Student: The target is a peptidylprolyl isomerase: MKLLYLLPFLLSSAVAADLQIETVHAVQCDTTAQAGDLVSVHYSGFLEDGTKFDSSYDRNSPLSFKLGSGQVIKGWDQGIVGMCPGEKRKLTIPPELGYGSRGIGPIPANAVLIFDTELVDIAGLPKDEL
The starting binder is a nanobody: QLQLVESGGGLVQAGGSLRLSCTASGSDQYMGWFRQGPGKEREFVASIETSTGSTYYADSVKGRFTISRDNAKNTLYLQMNSLKSEDTAVYYCAAFQLVYGEWSLDHWGKGTRVTVSS

A model of the two together, with the target as the first chain:
């Protein structure tokens, strides 16, 4: 019983590999973002204490990348799959799917990352039905 | 297209110093240094946030390495002091945004080799 309490907390807060995905604004569409797509994403990134460390909105320029290719952190490659253009998701990314135990720049070692994401576009996707 | 050219690598004795340079055709949110030692994974070394000048260091190099940037020349420097054999690596300059993983080198140059002899 005590091990069950400690194991879930350790797996979810310290060593857990589970990506948490919350749909903040749902959108219906015929074609969702898939691995291999060139996508454009607006985002704001936060540490667990609420510190904002990055935002594409502050630059007025979404980030474009090939989804599922390892161009971005693993939590993004997993958490953006299935989004419709215009959809917004909050991603809570454990360190194993982020920057791990070594940190980078303002992101400390073993950081849980919280991203507010918006799928802006999927390149080459047909517009709404003609 | 952003171009980054590293220089200043070489052979140096342990306890010595070396200064790396990176000439860049542009900049991004962060300018920084990464390294890959023999048989090791690539790792973050140091960065500077271009808008604020704030600097960040891996624990393994804190107090020994200093990153700096000459904005007029768009040149990034890494002063490496008190070098150890563990600092032997190819050093890569990067201009990056945080969402890009540190373990991708598809967007990085050839690097400059640093060898620390004991």
């Amino acid at each position: 019983m005590k091990l069950l309490y400690l194991l879930p907390f350790l797996l979810s807060s310290a060593v857990a590999a589970d990506l948490q995905i919350e749909t903040v604004h749902a959108v219906q569409c015929d074609t969702t973002a898939q691995a291999g797509d060139l996508v454009s994403v607006h985002y704001s990134g936060f540490l667990e204490d609420g510190t904002k460390f990055d935002s594409s909105y502050d630059r007025n320029s979404p980030l474009s990348f090939k989804l599922g290719s390892g161009q971005v952190i693993k939590g993004w490659d997993q958490g953006i799959v299935g989004m419709c253009p215009g959809e917004k998701r909050k991603l809570t990314i454990p360190p194993e799917l982020g920057y791990g135990s070594r940190g980078i720049g303002p992101i400390p070692a073993n950081a849980v990352l919280i991203f507010d994401t918006e799928l802006v576009d999927i390149a080459g996707l047909p517009k709404d039905e003609l | 297209q952003l171009q980054l050219v590293e220089s200043g690598g070489g052979l140096v004795q342990a306890g010595g110093s070396l200064r790396l340079s990176c000439t860049a055709s542009g900049s991004d949110q962060y300018m920084g240094w990464f390294r890959q030692g023999p048989g090791k994974e690539r790792e973050f070394v140091a960065s500077i946030e271009t808008s604020t000048g704030s600097t960040y260091y891996a624990d393994s190099v804190k107090g020994r390495f200093t990153i700096s940037r000459d904005n007029a020349k768009n040149t990034l420097y890494l002063q490496m002091n008190s070098l150890k054999s563990e600092d032997t690596a190819v050093y890569y300059c990067a201009a990056f945004q945080l969402v890009y993983g540190e373990w991708s080198l598809d967007h990085w140059g050839k690097g400059t080799r640093v060898t620390v002899s004991s």
How does it sit?

Tutor: Every structure and outcome here is computed, with nothing measured in a lab. Numbering is sequential along each chain, not an antibody scheme. Binder Val99 fills a pocket of target Tyr43, Leu63, Trp76 and Phe115, its backbone hydrogen-bonding to target Ile73 and Tyr99. Beside it, binder Leu98 and Tyr100 meet target Phe53 and Leu63, respectively. Binder Tyr30, Phe34, Phe44, Tyr56 and Phe96 cradle the target's Ile104–Gly105–Pro106 loop.

Student: What do the binder mutations glycine in place of Tyr30 and glutamate in place of Tyr56 do?

Tutor: They weaken predicted binding relative to the parent, meaning the best design so far. Both rings rest on target Pro106, and Tyr56 also covers target Gly105. The variant has no reliable pose, perhaps because that aromatic support is gone.

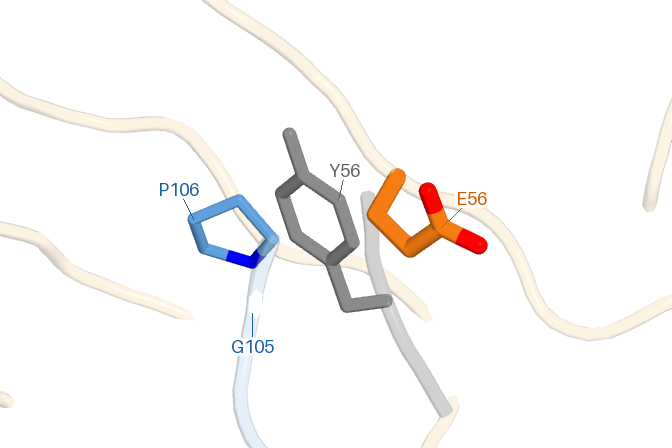
Glutamate (orange) in place of Tyr56 (gray), with target Gly105 and Pro106 (blue). Each close-up shows one of several predicted models, with close polar atoms joined by dashes; the description keeps to bonds found in a majority of the models.

Student: And methionine in place of Phe96, with alanine in place of Tyr100?

Tutor: That is a poorer predicted binder. The parent's rings lie against target Ile104 and Leu63, respectively, while the variant cannot be placed with confidence. Either loss could be responsible.

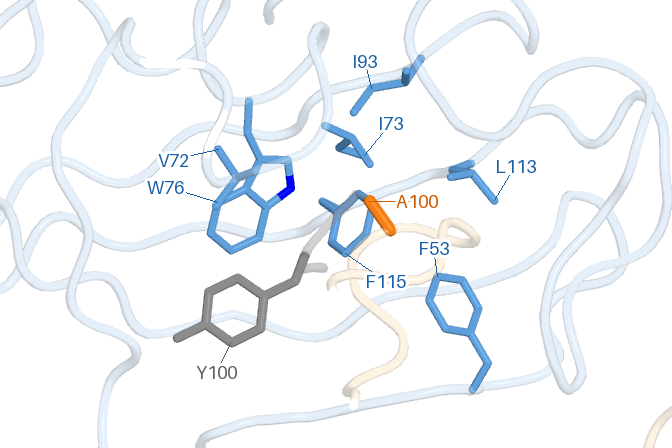
Alanine in place of Tyr100, overlaid on the parent's pose, with target Phe53, Val72 and Ile73.

Student: What about leucine in place of Tyr100 and threonine in place of Trp103?

Tutor: The pair is predicted to be harmless, and the parent stays. Leucine keeps the contact with target Leu63, as suits a nonpolar side chain. Threonine only brushes target Gly70 and Gln71, and the tryptophan has no stable contact to lose.

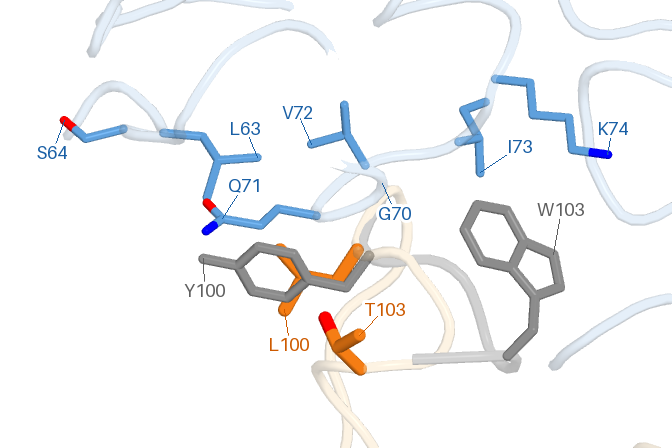
Leucine in place of Tyr100 and threonine in place of Trp103, with target Leu63, Gly70 and Gln71.

Student: Alanine in place of Leu98, arginine in place of Gly101 and tyrosine in place of Glu102?

Tutor: Predicted binding is about the same, so none is kept. Alanine retains target Phe53 but loses leucine's reach to Ile104, Pro106 and Ile107. Arginine adds a backbone hydrogen bond with target Gln71, though near the like-charged Lys74, and tyrosine meets target Tyr99 and Ile104. Gains and losses may cancel.

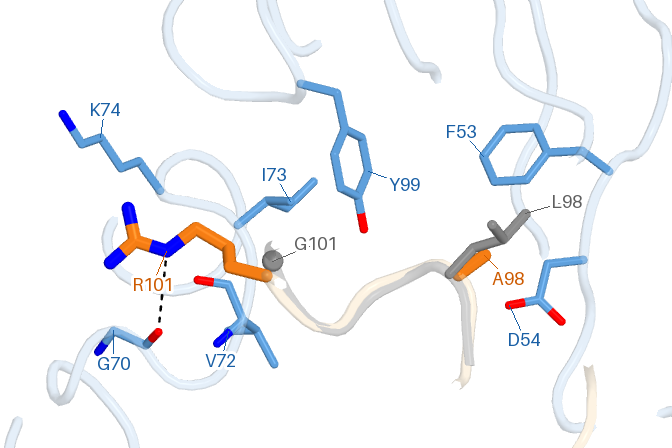
Alanine in place of Leu98 and arginine in place of Gly101, with target Phe53, Val72 and Lys74.

Student: How about tyrosine in place of Ser47 and glutamate in place of Leu98?

Tutor: Predicted binding is far weaker, and no dependable pose emerges. Glutamate may bury a charge among leucine's nonpolar partners, or tyrosine may crowd target Gly105, which serine just grazes. This trial cannot separate them.

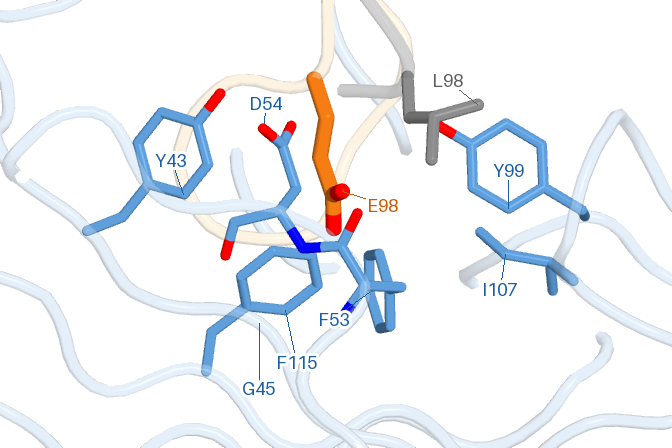
Glutamate in place of Leu98, overlaid on the parent's pose, with target Phe53, Asp54 and Ile107.

Student: Serine in place of Thr50, proline in place of Leu98 and serine in place of Trp103?

Tutor: Together they are predicted to be harmless, leaving the parent in place. Proline keeps target Phe53 but loses the loop contacts and, lacking an amide hydrogen, the bond to target Tyr99. Binder Ser103 and Ser104 gain hydrogen bonds to target Gln71's backbone, possibly compensating. Position 50 makes no lasting contact either way.

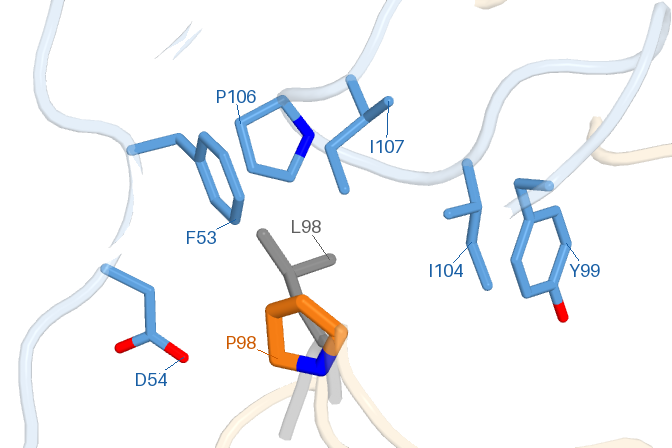
Proline in place of Leu98, with target Phe53, Asp54 and Tyr99.

Student: What does glutamate in place of Gly101 do?

Tutor: It is predicted to be helpful, and this variant becomes the parent. Glycine only skims target Gln71, Val72 and Ile73, whereas glutamate lies against them and pairs backbones with Gln71. The benefit plausibly comes from fit, since no salt bridge appears.

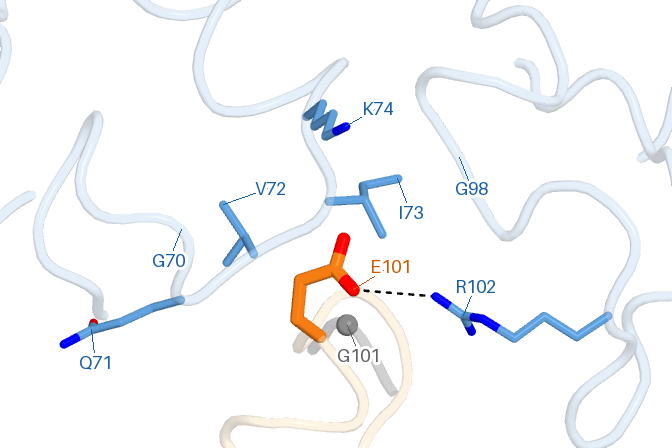
Glutamate in place of Gly101, with target Gln71, Val72 and Ile73.

Student: And arginine in place of Glu49, arginine in place of Gln97 and isoleucine in place of Leu105?

Tutor: Predicted binding is stronger, and all three are carried forward. Binder Glu49 has no regular partner, but Arg49 forms a salt bridge with target Asp54, despite the target's positive Arg59 nearby. The other new residues make no steady contact, so the bridge is the likeliest explanation, though it is not isolated.

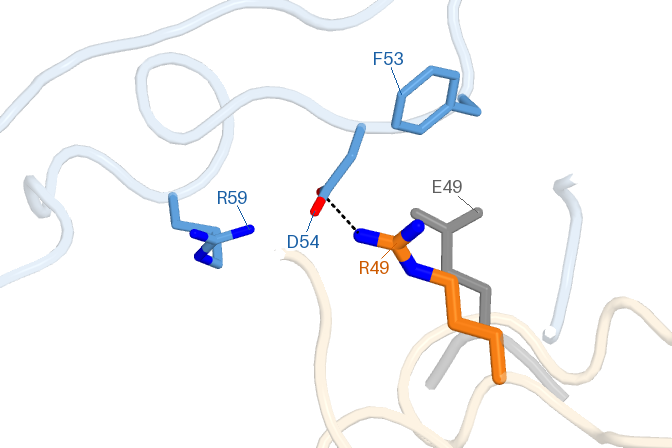
Arginine in place of Glu49, with target Phe53, Asp54 and Arg59.

Student: What about glycine in place of Tyr56?

Tutor: That is a much poorer predicted binder, with no trustworthy pose. Glycine offers nothing to replace the ring over target Gly105 and Pro106, which suggests that this packing helps seat the loop.

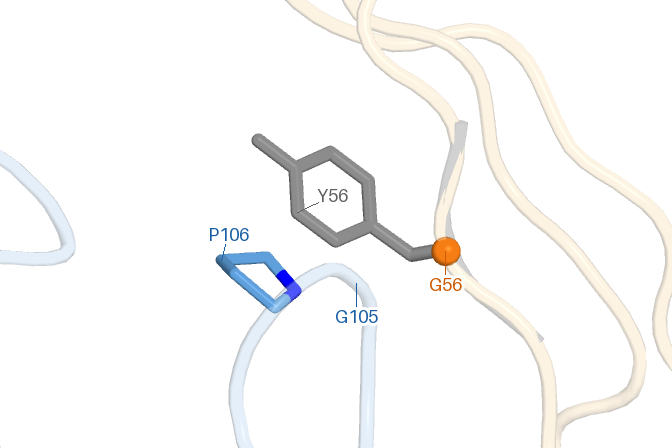
Glycine in place of Tyr56, overlaid on the parent's pose, with target Gly105 and Pro106.

Student: Isoleucine in place of Tyr100, with alanine in place of Ser104?

Tutor: These are predicted to be harmful. In this parent, Tyr100 touches target Leu63 and Val72 and hydrogen-bonds to target Ser64 and Tyr99. Isoleucine keeps only Leu63. Alanine sits more firmly on target Gln71 than serine does, so the losses at position 100 seem the likelier cause.

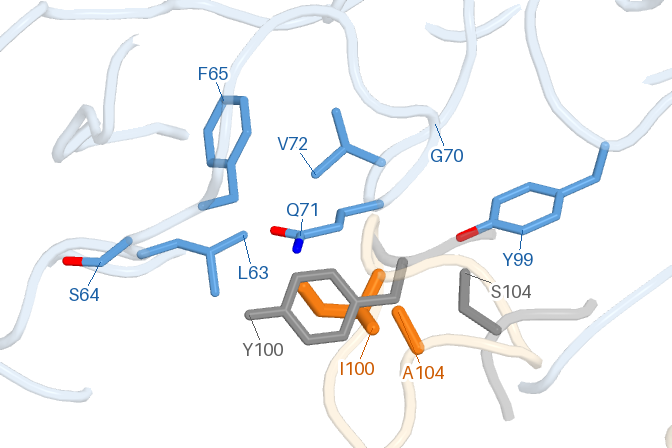
Isoleucine in place of Tyr100 and alanine in place of Ser104, with target Leu63, Ser64 and Gln71.

Student: And arginine in place of Tyr56?

Tutor: Predicted binding is much weaker, and the pose becomes uncertain. Arginine is large but flexible and charged. With the glycine result, this suggests that target Gly105 and Pro106 favor an aromatic face over mere bulk.

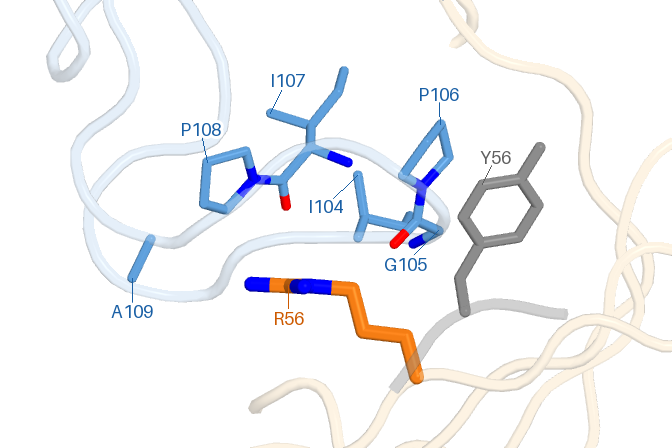
Arginine in place of Tyr56, with target Ile104, Gly105 and Pro106.

Student: How does leucine in place of Phe96 fare?

Tutor: It is predicted to be very harmful. Phenylalanine presses on target Ile104 and Gly105, while leucine scarcely reaches Ile104. Binder Phe34 loses that residue too, so the two rings probably hold it together.

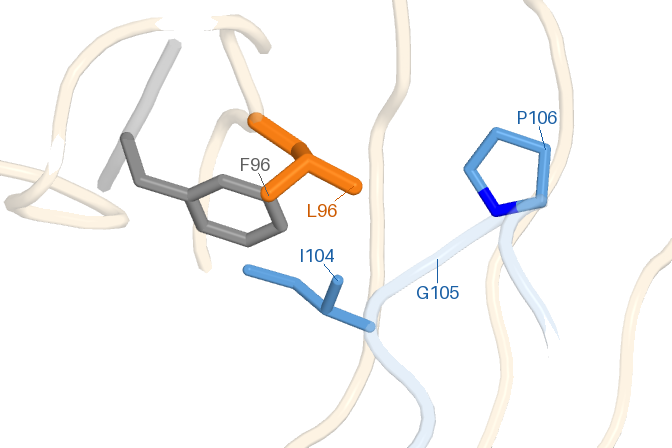
Leucine in place of Phe96, with target Ile104, Gly105 and Pro106.

Student: Phenylalanine in place of Tyr30 and serine in place of Trp103?

Tutor: This is a far better predicted binder and the new parent. Phenylalanine keeps target Pro106, and serine eases off target Gly70, where tryptophan rests. Binder Ser104 gains a hydrogen bond to target Gln71's backbone, while binder Leu98 and Val99 pick up target Asp54 and Leu63, respectively. Less bulk may let the binder's loop settle, but Ser103 also appears in an earlier neutral trial, and neither mutation can take sole credit.

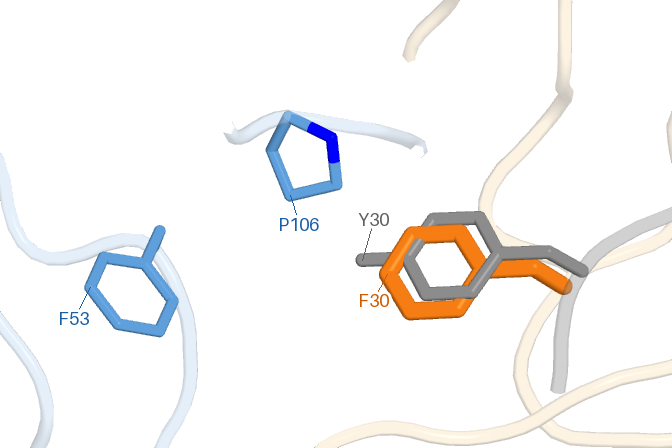
Phenylalanine in place of Tyr30, with target Phe53 and Pro106.

Student: What about leucine in place of Ser103?

Tutor: Predicted binding is weaker. Serine only grazes target Gly70 and leucine has no consistent contact, so the contacts do not explain this result.

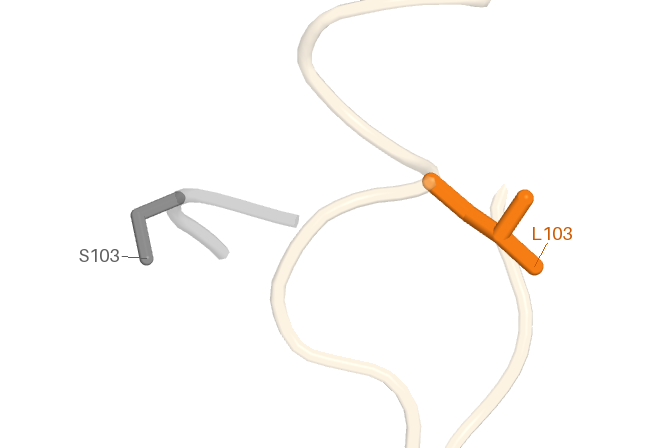
Leucine in place of Ser103, with the parent overlaid on the variant's pose and no target residue close enough to draw.

Student: And phenylalanine in place of Val99?

Tutor: That mutation is predicted to be very harmful. Its backbone hydrogen bonds survive, but the ring trades target Leu63, Ile73 and Trp76 for Phe53 and Asp54. Binder Glu41 also loses its salt bridge with target Arg102. The ring is probably too large for valine's seat and shifts the binder.

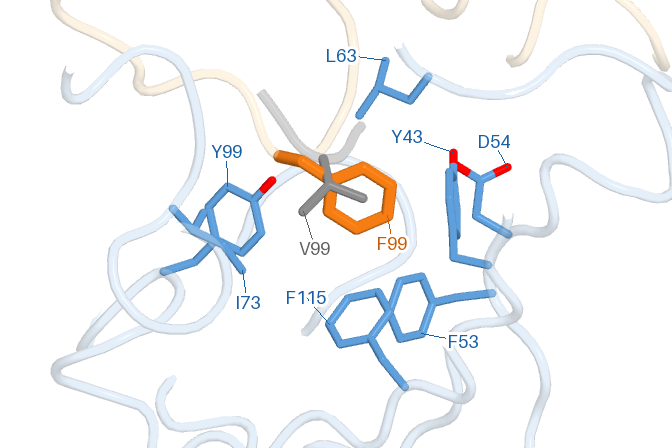
Phenylalanine in place of Val99, with target Tyr43, Phe53, Asp54 and Phe115.

Student: Which design comes out best overall?

Tutor: The one carrying Phe30, Arg49, Arg97, Glu101, Ser103 and Ile105, a far better predicted binder than the start: QLQLVESGGGLVQAGGSLRLSCTASGSDQFMGWFRQGPGKEREFVASIRTSTGSTYYADSVKGRFTISRDNAKNTLYLQMNSLKSEDTAVYYCAAFRLVYEESSIDHWGKGTRVTVSS

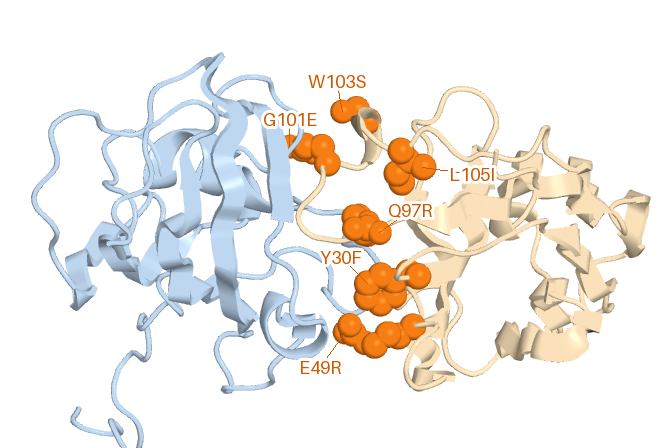
The whole final complex, with the target pale blue, the binder pale orange and side chains that differ from the start as orange spheres.

Student: What does this target want from a binder?

Tutor: The predictions favor a compact nonpolar residue, valine, at binder position 99 in the pocket, and aromatic rings at 56 and 96 against the target's Ile104–Pro106 loop, alongside those at 30, 34 and 44. They also favor glutamate at 101 lying along target Gln71 to Ile73.

With less certainty, since these mutations come in groups, they favor arginine at 49 facing target Asp54, and phenylalanine at 30 together with serine at 103. Tyrosine suits 100, though leucine is tolerated in an early design, and 98 accepts leucine, alanine or proline in the combinations tried.

They argue against removing the ring at 56 or 96, putting a bulky ring at 99 or leucine at 103, and combining glutamate at 98 with tyrosine at 47.